Biochemist: This site on competence protein ComEA from Oceanospirillales mixes arginines and lysines with acidic side chains and exposed backbone. How does an antibody Fv pay for stripping water from such a polar surface?

The target sequence is: MIKHFFTALLVLILSTSSMAFAEGKSAKININTASAKTLDKELKYVGETIAKRIVEYRRKHGNFSSIEELSNVRGIGKKVVEANKKNVVVQ

The starting Fv is: VH: QVQLVQSGAEVKKPGSSVKVSCKASGGSFSYYWLSWVRQAPGQGLEYLGEVKPSTGITNYNKKFKGRVTITADKSTSTAYMELSSLRSEDTAVYYCARDNGDSPDYSDVLAYWGQGTMVTVSS VL: DVVMTQSPLSLPVTLGQPASISCRSSQSVDDYDDNNFFNWFQQRPGQSPRRLIYKVSNRDSGVPDRFSGSGSGTDFTLKISRVEAEDVGVYYCMQDVDDPITFGQGTKLEIK

A model of the two together, with the target as the first chain:
């Protein structure tokens, strides 16, 4: 019966699609490309003002070469760096 | 405890330069911004700029663009502010001030102040 | 530049009475994650400035609890619940939300 064959195939396709979304979240924040809005949302102890300073710093001084260089942004100290280092990349 | 000790008073002629020093003790020098603020006689406070001593990165108040240079010597824990092309309106007490300790708190600016250095510009 | 406007500029107060100093900024100094870029400083006669209050309402170490700060957005207040002789001096508000750092004009507190 052609109708039942197409119904079974559609269900199988939907089943395989749901497995694909189980891919692990790799959404670490790239501090060299993230917008001020994203930095504000995603970095601990970083609000709108500090997020704008991060973007301005990299515009003026070039890309960060390490996560520790965040402390060259006024208002970011060691504790802010430590709080965020697991969630941040410099790619 | 943090202490900031500045160089002594100076009398300068118009058109010359002055360099004021600020020696810090009692804490890490590498992670704390050091700022310069001035106060003309009978007037309020005016921000000049800042330096991150570990890297030499500076930010300046654009009102002083080209005339102010702020540096730091990590080996002596000493910051310097140099103001060039002096005018009579540059007569002021010049203060250094440092941010507070290891804190995620970015509003922790200007926590510790030096004693001030009187700079008099007169003919 | 962010303009910080203090009121009053001269504040004579009777010893033991409360005092209140207002500061208005030309733009908001608040941040959504509780990082406020607003501070109060005291300068006693012949002395360097001293920070009293950071992040709107947090007293620095050694500042008596008769000092309190409040406000949000563009409007901020420093209160002294009972003025003492040692409180004589000039009080400055300050913002660090935008470059450059700017101060209010100062409020001179005197005992009348």
């Amino acid at each position: 019966m052609i109708k039942h064959f197409f119904t079974a195939l559609l269900v199988l396709i939907l089943s395989t699609s749901s497995m694909a979304f189980a891919e692990g979240k790799s959404a670490k924040i790239n501090i060299n490309t993230a917008s001020a809005k994203t930095l504000d949302k995603e970095l601990k102890y970083v609000g709108e003002t500090i997020a704008k300073r991060i973007v301005e710093y990299r515009r003026k001084h070039g890309n960060f070469s390490s996560i520790e260089e965040l402390s060259n942004v006024r208002g970011i100290g060691k504790k802010v760096v430590e709080a965020n280092k697991k969630n941040v990349v410099v790619q | 405890q943090v202490q900031l000790v500045q160089s002594g008073a100076e009398v300068k002629k118009p058109g010359s330069s002055v360099k004021v020093s600020c020696k810090a003790s009692g804490g890490s020098f590498s992670y704390y911004w050091l700022s310069w603020v001035r106060q003309a006689p009978g007037q309020g406070l005016e921000y000049l700029g800042e330096v991150k001593p570990s890297t030499g990165i500076t930010n300046y108040n654009k009102k002083f663009k080209g005339r102010v240079t702020i540096t730091a010597d990590k080996s002596t824990s000493t910051a310097y502010m140099e103001l060039s092309s002096l005018r009579s309106e540059d007569t002021a007490v010049y203060y250094c001030a440092r941010d507070n300790g290891d804190s995620p708190d970015y509003s922790d600016v200007l926590a510790y102040w030096g004693q001030g250095t009187m700079v008099t510009v007169s003919s | 530049d962010v303009v910080m406007t203090q009121s009053p500029l001269s504040l004579p107060v009777t010893l033991g009475q409360p005092a209140s100093i207002s500061c208005r900024s030309s733009q908001s100094v608040d941040d959504y994650d509780d990082n406020n870029f607003f501070n109060w400083f005291q300068q006693r006669p012949g002395q360097s400035p001293r920070r009293l209050i950071y992040k709107v309402s947090n007293r620095d170490s050694g500042v008596p609890d008769r000092f309190s700060g409040s406000g949000s957005g563009t409007d901020f207040t420093l209160k002294i619940s009972r003025v003492e002789a040692e409180d004589v001096g000039v009080y400055y508000c300050m913002q660090d939300v935008d470059d450059p750092i700017t101060f209010g004009q100062g409020t001179k507190l005197e005992i009348k």

Structural biologist: It has to replace that water with suitable partners. All structures and effects here are computed, not measured, and numbering runs sequentially along each chain. At the start, target R74 lies against heavy-chain W33 and forms salt bridges with heavy-chain E50 and D99 and light-chain D96, which also pairs with target R53.

Biochemist: In which direction does heavy-chain T55H/I57P push binding?

Structural biologist: T55 grazes target N72, and I57 rests on target Y57 and N72. The prediction is downward. No reliable pose emerges, so the new contacts are unknown, though proline may distort CDR-H2.

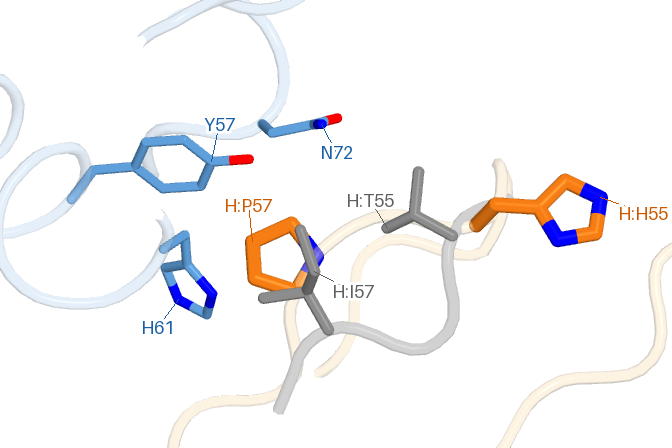
Heavy-chain T55H/I57P near target Y57, H61 and N72, with old side chains gray, new ones orange and target residues blue. The close-ups each come from a single predicted structure, whose polar contacts are dashed; some don't hold up in repeat predictions, and the text doesn't count them.

Biochemist: Briefly, what is the expected effect of heavy-chain D99E with light-chain Y32R?

Structural biologist: D99 pairs with target R74, while Y32 just brushes target E48. Little change is expected, so the starting design stays. R32 forms a salt bridge and a backbone hydrogen bond with target D40, but E99 lets go of R74. The gain and loss may cancel.

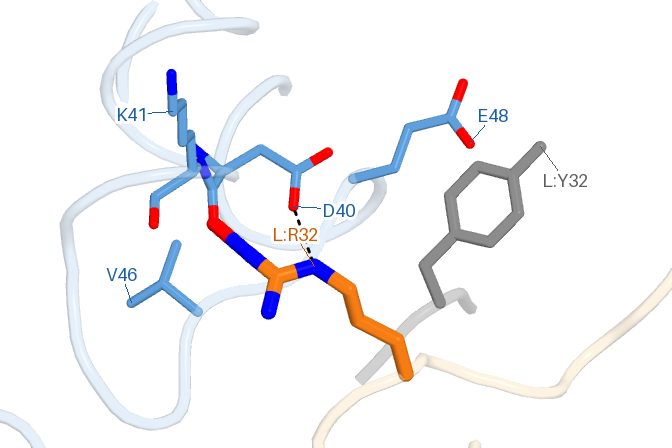
Light-chain Y32R near target D40 and E48.

Biochemist: Should I prioritize heavy-chain T55S with light-chain Y32S?

Structural biologist: The old residues only skim target N72 and E48, respectively. Yes, predicted binding rises, and this becomes the current lead. S55 hydrogen-bonds to N72, S32 bonds to target D40 and the E48 backbone, and heavy-chain I57 gains contact with target H61. Small hydroxyl side chains seem to fit these polar spots, though neither earns separate credit.

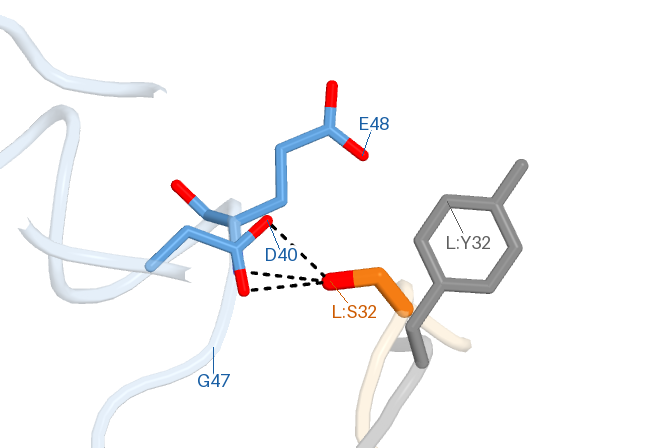
Light-chain Y32S beside target D40, G47 and E48.

Biochemist: Against the current lead, does heavy-chain I57R with light-chain D33T improve binding?

Structural biologist: I57 sits against target Y57, H61 and N72, and D33 against target V46 and G47. No, predicted binding declines sharply, and there is no trustworthy pose. A long, charged arginine may suit that aromatic patch poorly, but the threonine could also be responsible.

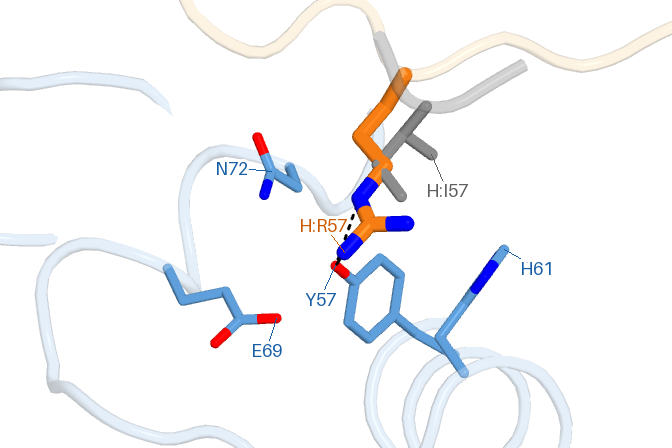
Heavy-chain I57R near target Y57, H61, E69 and N72.

Biochemist: Which way does heavy-chain K52H/I57V move binding?

Structural biologist: K52 hydrogen-bonds to the target S71 backbone, beside the patch that I57 covers. Downward, by prediction. H52 touches target S71 and N72 without that bond, and V57 keeps target Y57 and N72 but loses H61. Histidine probably lacks lysine's reach, although the two effects cannot be separated.

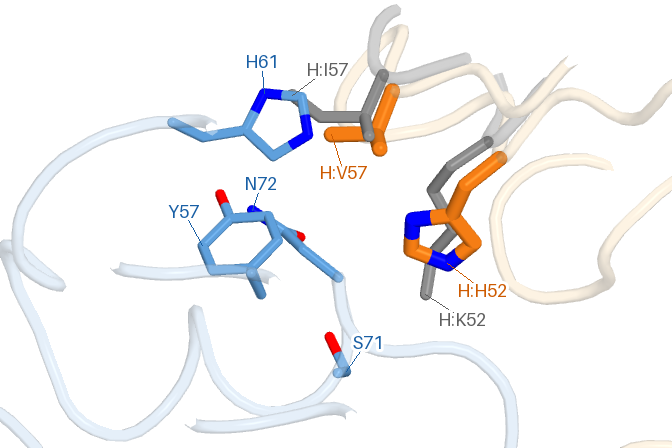
Heavy-chain K52H/I57V with target Y57, H61, S71 and N72.

Biochemist: What should I expect from heavy-chain S103V with light-chain V97Y?

Structural biologist: S103 has no stable partner, and V97 grazes target T49. Expect about the same binding. V103 finds no partner either, and Y97 only skims target T49 and R53. Heavy-chain D102 gains bonds to the target G77 and K79 backbone, perhaps offset by packing lost elsewhere.

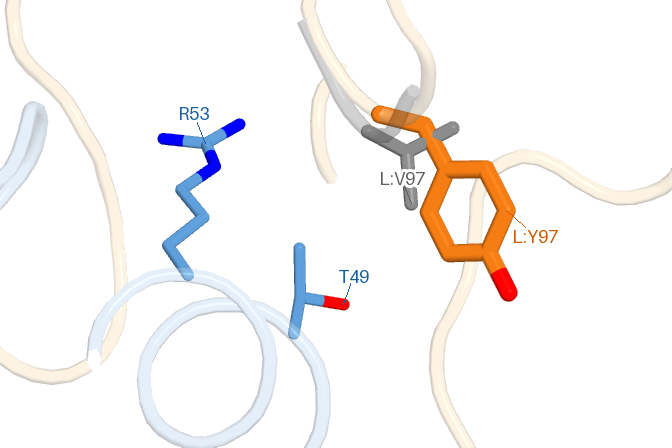
Light-chain V97Y near target T49 and R53.

Biochemist: Is heavy-chain K52D with light-chain D31I worth prioritizing?

Structural biologist: K52 bonds to the target S71 backbone. D31 lies on target G47 and E48 and hydrogen-bonds to the E48 and T49 backbone and the T49 side chain. No, computed binding falls steeply. The pose is too uncertain to read, but isoleucine's side chain cannot make those bonds, and aspartate cannot replace lysine as a donor.

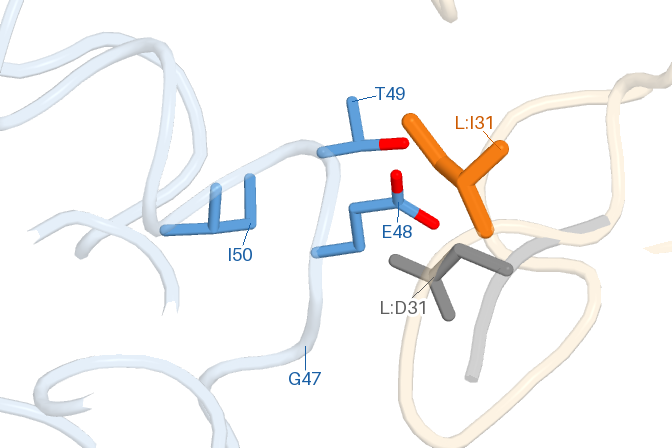
Light-chain D31I, laid onto the earlier design's pose, near target G47, E48 and T49.

Biochemist: Does heavy-chain P104D with light-chain D34G improve on the current lead?

Structural biologist: P104 leans on target K79, while D34 has no lasting contact. Yes, modelled binding improves, and both mutations carry forward. D104 keeps the packing and adds a bond to the K79 backbone, and heavy-chain V109 now meets target R74. G34 has no steady partner, so the new bond is the likelier cause, though glycine could alter its loop.

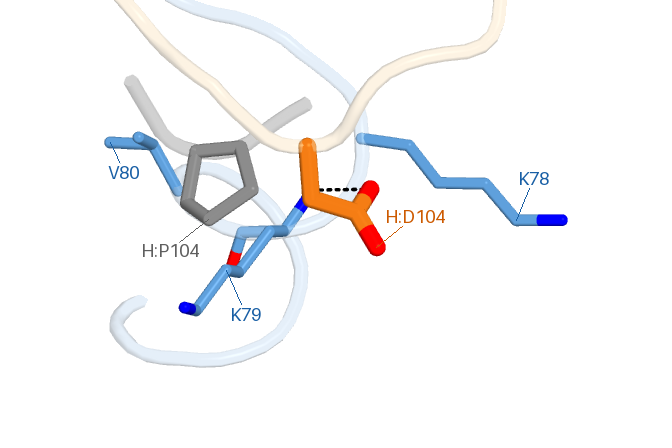
Heavy-chain P104D beside target K78, K79 and V80.

Biochemist: Where does heavy-chain Y31D with light-chain V97I push binding?

Structural biologist: Y31 rests on target K78, and V97 brushes target T49. Upward in the prediction, making this the current lead. Both new residues touch the target only lightly. However, heavy-chain D104 adds bonds to the target G77 and V80 backbone, and heavy-chain S103 pairs backbones with target I76, while some light-chain contacts go. The benefit may be indirect, through a better seated CDR-H3.

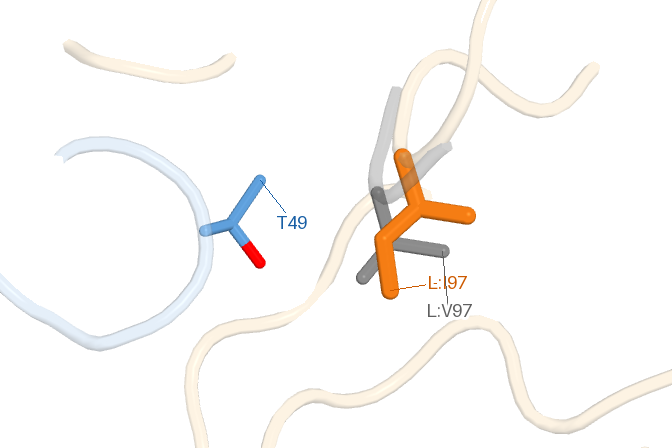
Light-chain V97I near target T49.

Biochemist: In short, what is expected of heavy-chain S103M/Y106W?

Structural biologist: S103 has that backbone bond to target I76, and Y106 lies on target I50. Essentially no effect is expected. M103 loses the bond, while W106 still covers I50, suggesting that either aromatic ring can serve.

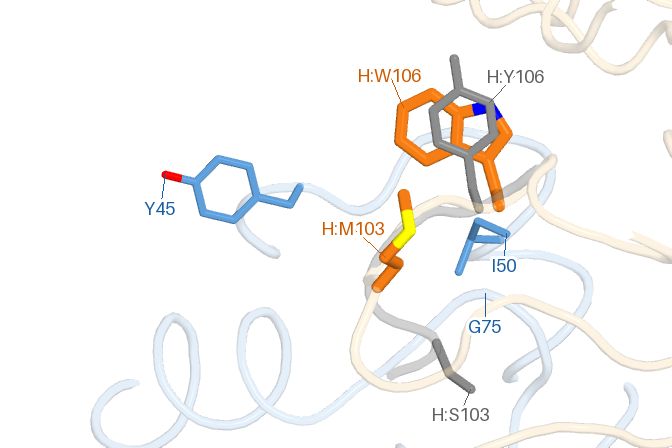
Heavy-chain S103M/Y106W near target Y45, I50 and G75, with the old binder laid onto the new pose.

Biochemist: Should heavy-chain I57V/D104W be a priority?

Structural biologist: I57 covers target Y57, H61 and N72, and D104 bonds to the backbone of target G77, K79 and V80. There is no particular reason, as predicted binding holds level. V57 loses H61, and W104 spreads over target Y45, K79, V80 and A83. Broad packing may compensate for the lost hydrogen bonds.

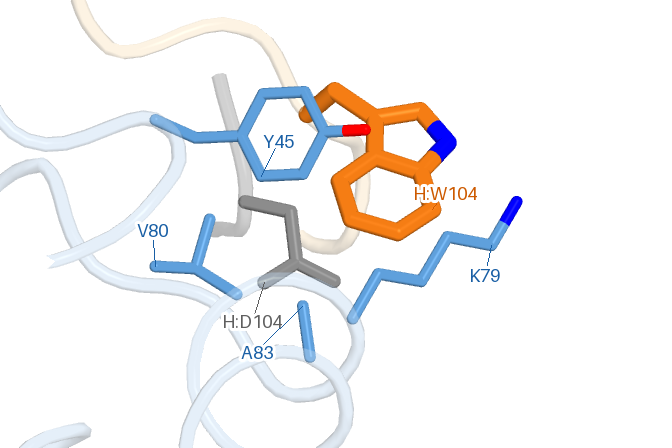
Heavy-chain D104W near target Y45, K79, V80 and A83, with the old binder laid onto the new pose.

Biochemist: Compared with the current lead, does heavy-chain D31Y with light-chain D33K bind better?

Structural biologist: D31 grazes target K78. D33 bonds to the target E48 backbone but sits near the like charge of target D40. No, predicted binding declines. Y31 hardly engages K78, and K33 bonds to the backbone of target D40, L43 and V46. Meanwhile CDR-H3 loses its bonds to target I76 and G77. They appeared when heavy-chain D31 arrived, which hints that it helps indirectly.

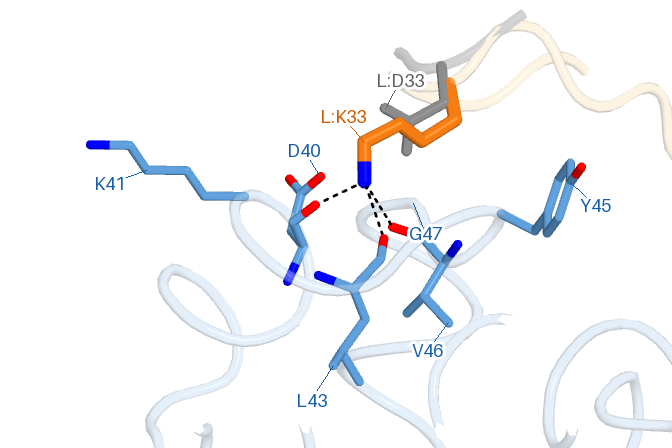
Light-chain D33K near target D40, L43, V46 and G47, with the old binder laid onto the new pose.

Biochemist: In which direction does heavy-chain S28E/S54Q/I57V take binding?

Structural biologist: Neither serine has a steady partner, and I57 contacts target Y57, H61 and N72. Computed binding goes upward, and this becomes the current lead. V57 keeps the same neighbors, while E28 and Q54 make no stable contact. The contacts do not explain the gain.

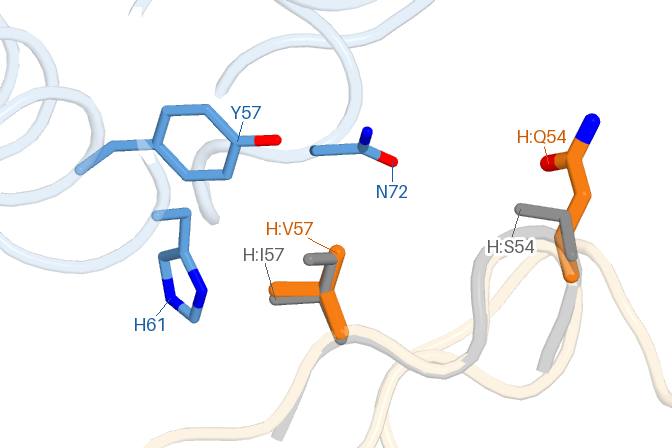
Heavy-chain S54Q/I57V with target Y57, H61 and N72.

Biochemist: What is the expected effect of heavy-chain T58D with light-chain D96P?

Structural biologist: The T58 backbone bonds to target H61. D96 forms salt bridges with target R53 and R74, and its backbone bonds to R53. Binding is expected to diminish. The pose shifts, and although D58 pairs with target K60, P96 scarcely reaches R53. Losing a carboxylate shared by both arginines is a plausible cause.

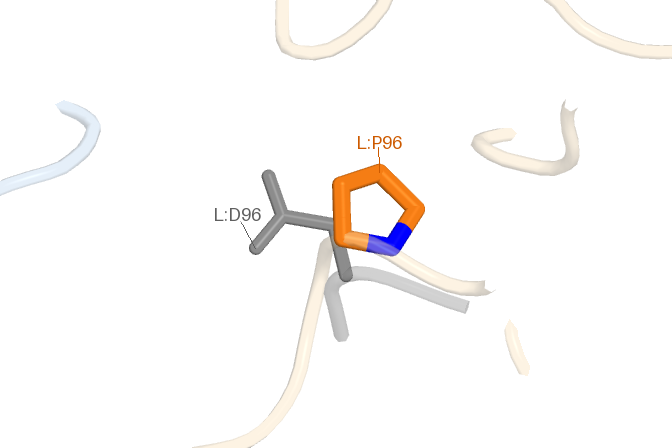
Light-chain D96P, with the old binder laid onto the new pose and no target residue close enough to draw.

Biochemist: Would you prioritize heavy-chain D104I with light-chain F37W?

Structural biologist: D104 holds the backbone of target G77, K79 and V80, and F37 rests on target T49. No, modelled binding falls. I104 touches target Y45 and K79, and W37 covers target T49 and I50. Isoleucine may forfeit aspartate's bonds without supplying tryptophan's broad surface, though F37W may contribute too.

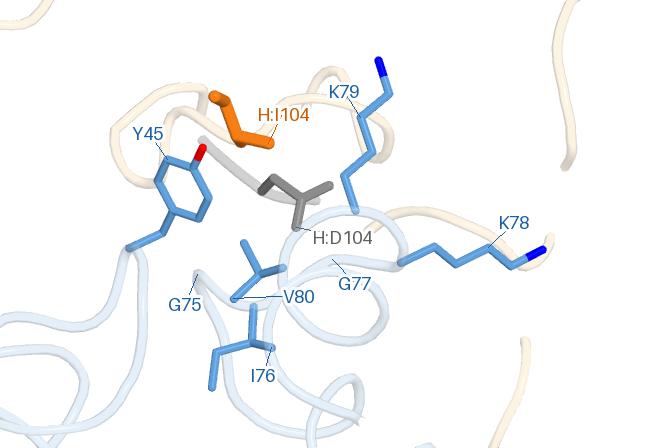
Heavy-chain D104I near target Y45, G77, K79 and V80.

Biochemist: Does heavy-chain W33E with light-chain D33Q improve binding over the current lead?

Structural biologist: W33 lies against target N72 and R74. D33 touches target G47 and bonds to the E48 backbone, close to D40. No, predicted binding drops a long way. Q33 keeps those contacts and bonds to D40, while E33 forms a salt bridge with R74. Heavy-chain K52 and Y106 lose their holds on target S71 and I50. Another charge pair apparently cannot replace the ring's packing.

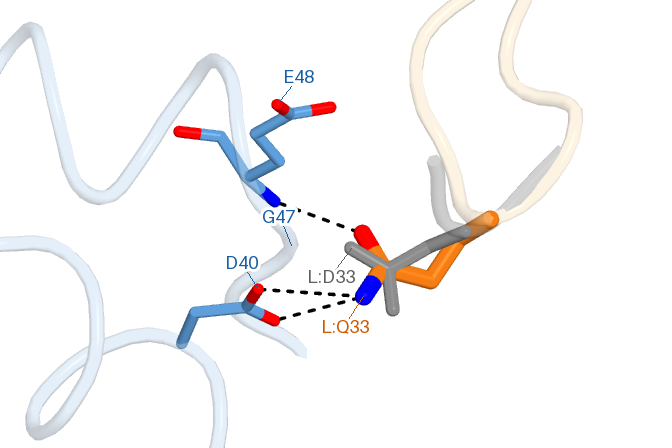
Light-chain D33Q beside target D40, G47 and E48.

Biochemist: Which design comes out best overall?

Structural biologist: The one carrying heavy-chain S28E/Y31D/S54Q/T55S/I57V/P104D and light-chain Y32S/D34G/V97I. It is predicted to bind far better than the start, with a confidently modelled interface.

Its sequence is: VH: QVQLVQSGAEVKKPGSSVKVSCKASGGEFSDYWLSWVRQAPGQGLEYLGEVKPQSGVTNYNKKFKGRVTITADKSTSTAYMELSSLRSEDTAVYYCARDNGDSDDYSDVLAYWGQGTMVTVSS VL: DVVMTQSPLSLPVTLGQPASISCRSSQSVDDSDGNNFFNWFQQRPGQSPRRLIYKVSNRDSGVPDRFSGSGSGTDFTLKISRVEAEDVGVYYCMQDIDDPITFGQGTKLEIK

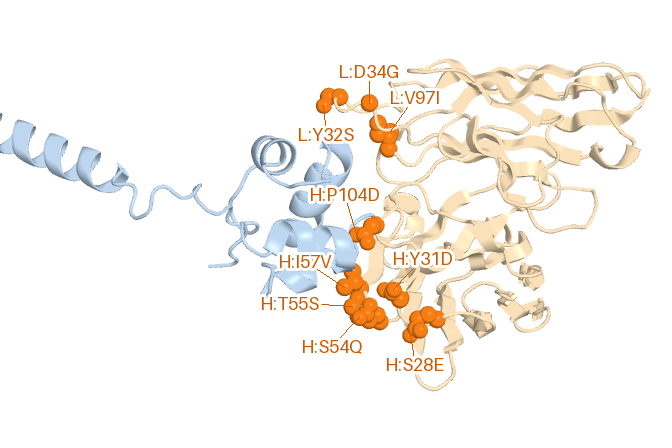
The whole final complex, with the target pale blue, the binder pale orange and side chains that differ from the start as orange spheres.

Biochemist: So what does this target want from a binder?

Structural biologist: The predictions favor surrounding target R74 with both an aromatic face, heavy-chain W33, and carboxylates, heavy-chain E50 and light-chain D96, the latter also serving target R53. They favor partners for exposed backbone too: heavy-chain D104 at target G77, K79 and V80, where a helix begins, heavy-chain K52 at target S71, and light-chain D31 and D33 around target E48 and T49. Serines suit heavy-chain 55 and light-chain 32. Valine or isoleucine suits heavy-chain 57, and either tyrosine or tryptophan at heavy-chain 106 covers target I50.

They disfavor proline or arginine at heavy-chain 57 and isoleucine at heavy-chain 104, where tryptophan is tolerated. Designs replacing heavy-chain W33 or K52, or light-chain D31, D33 or D96, also fare worse, even when new contacts form. Since the mutations come in groups, each of these preferences remains an inference.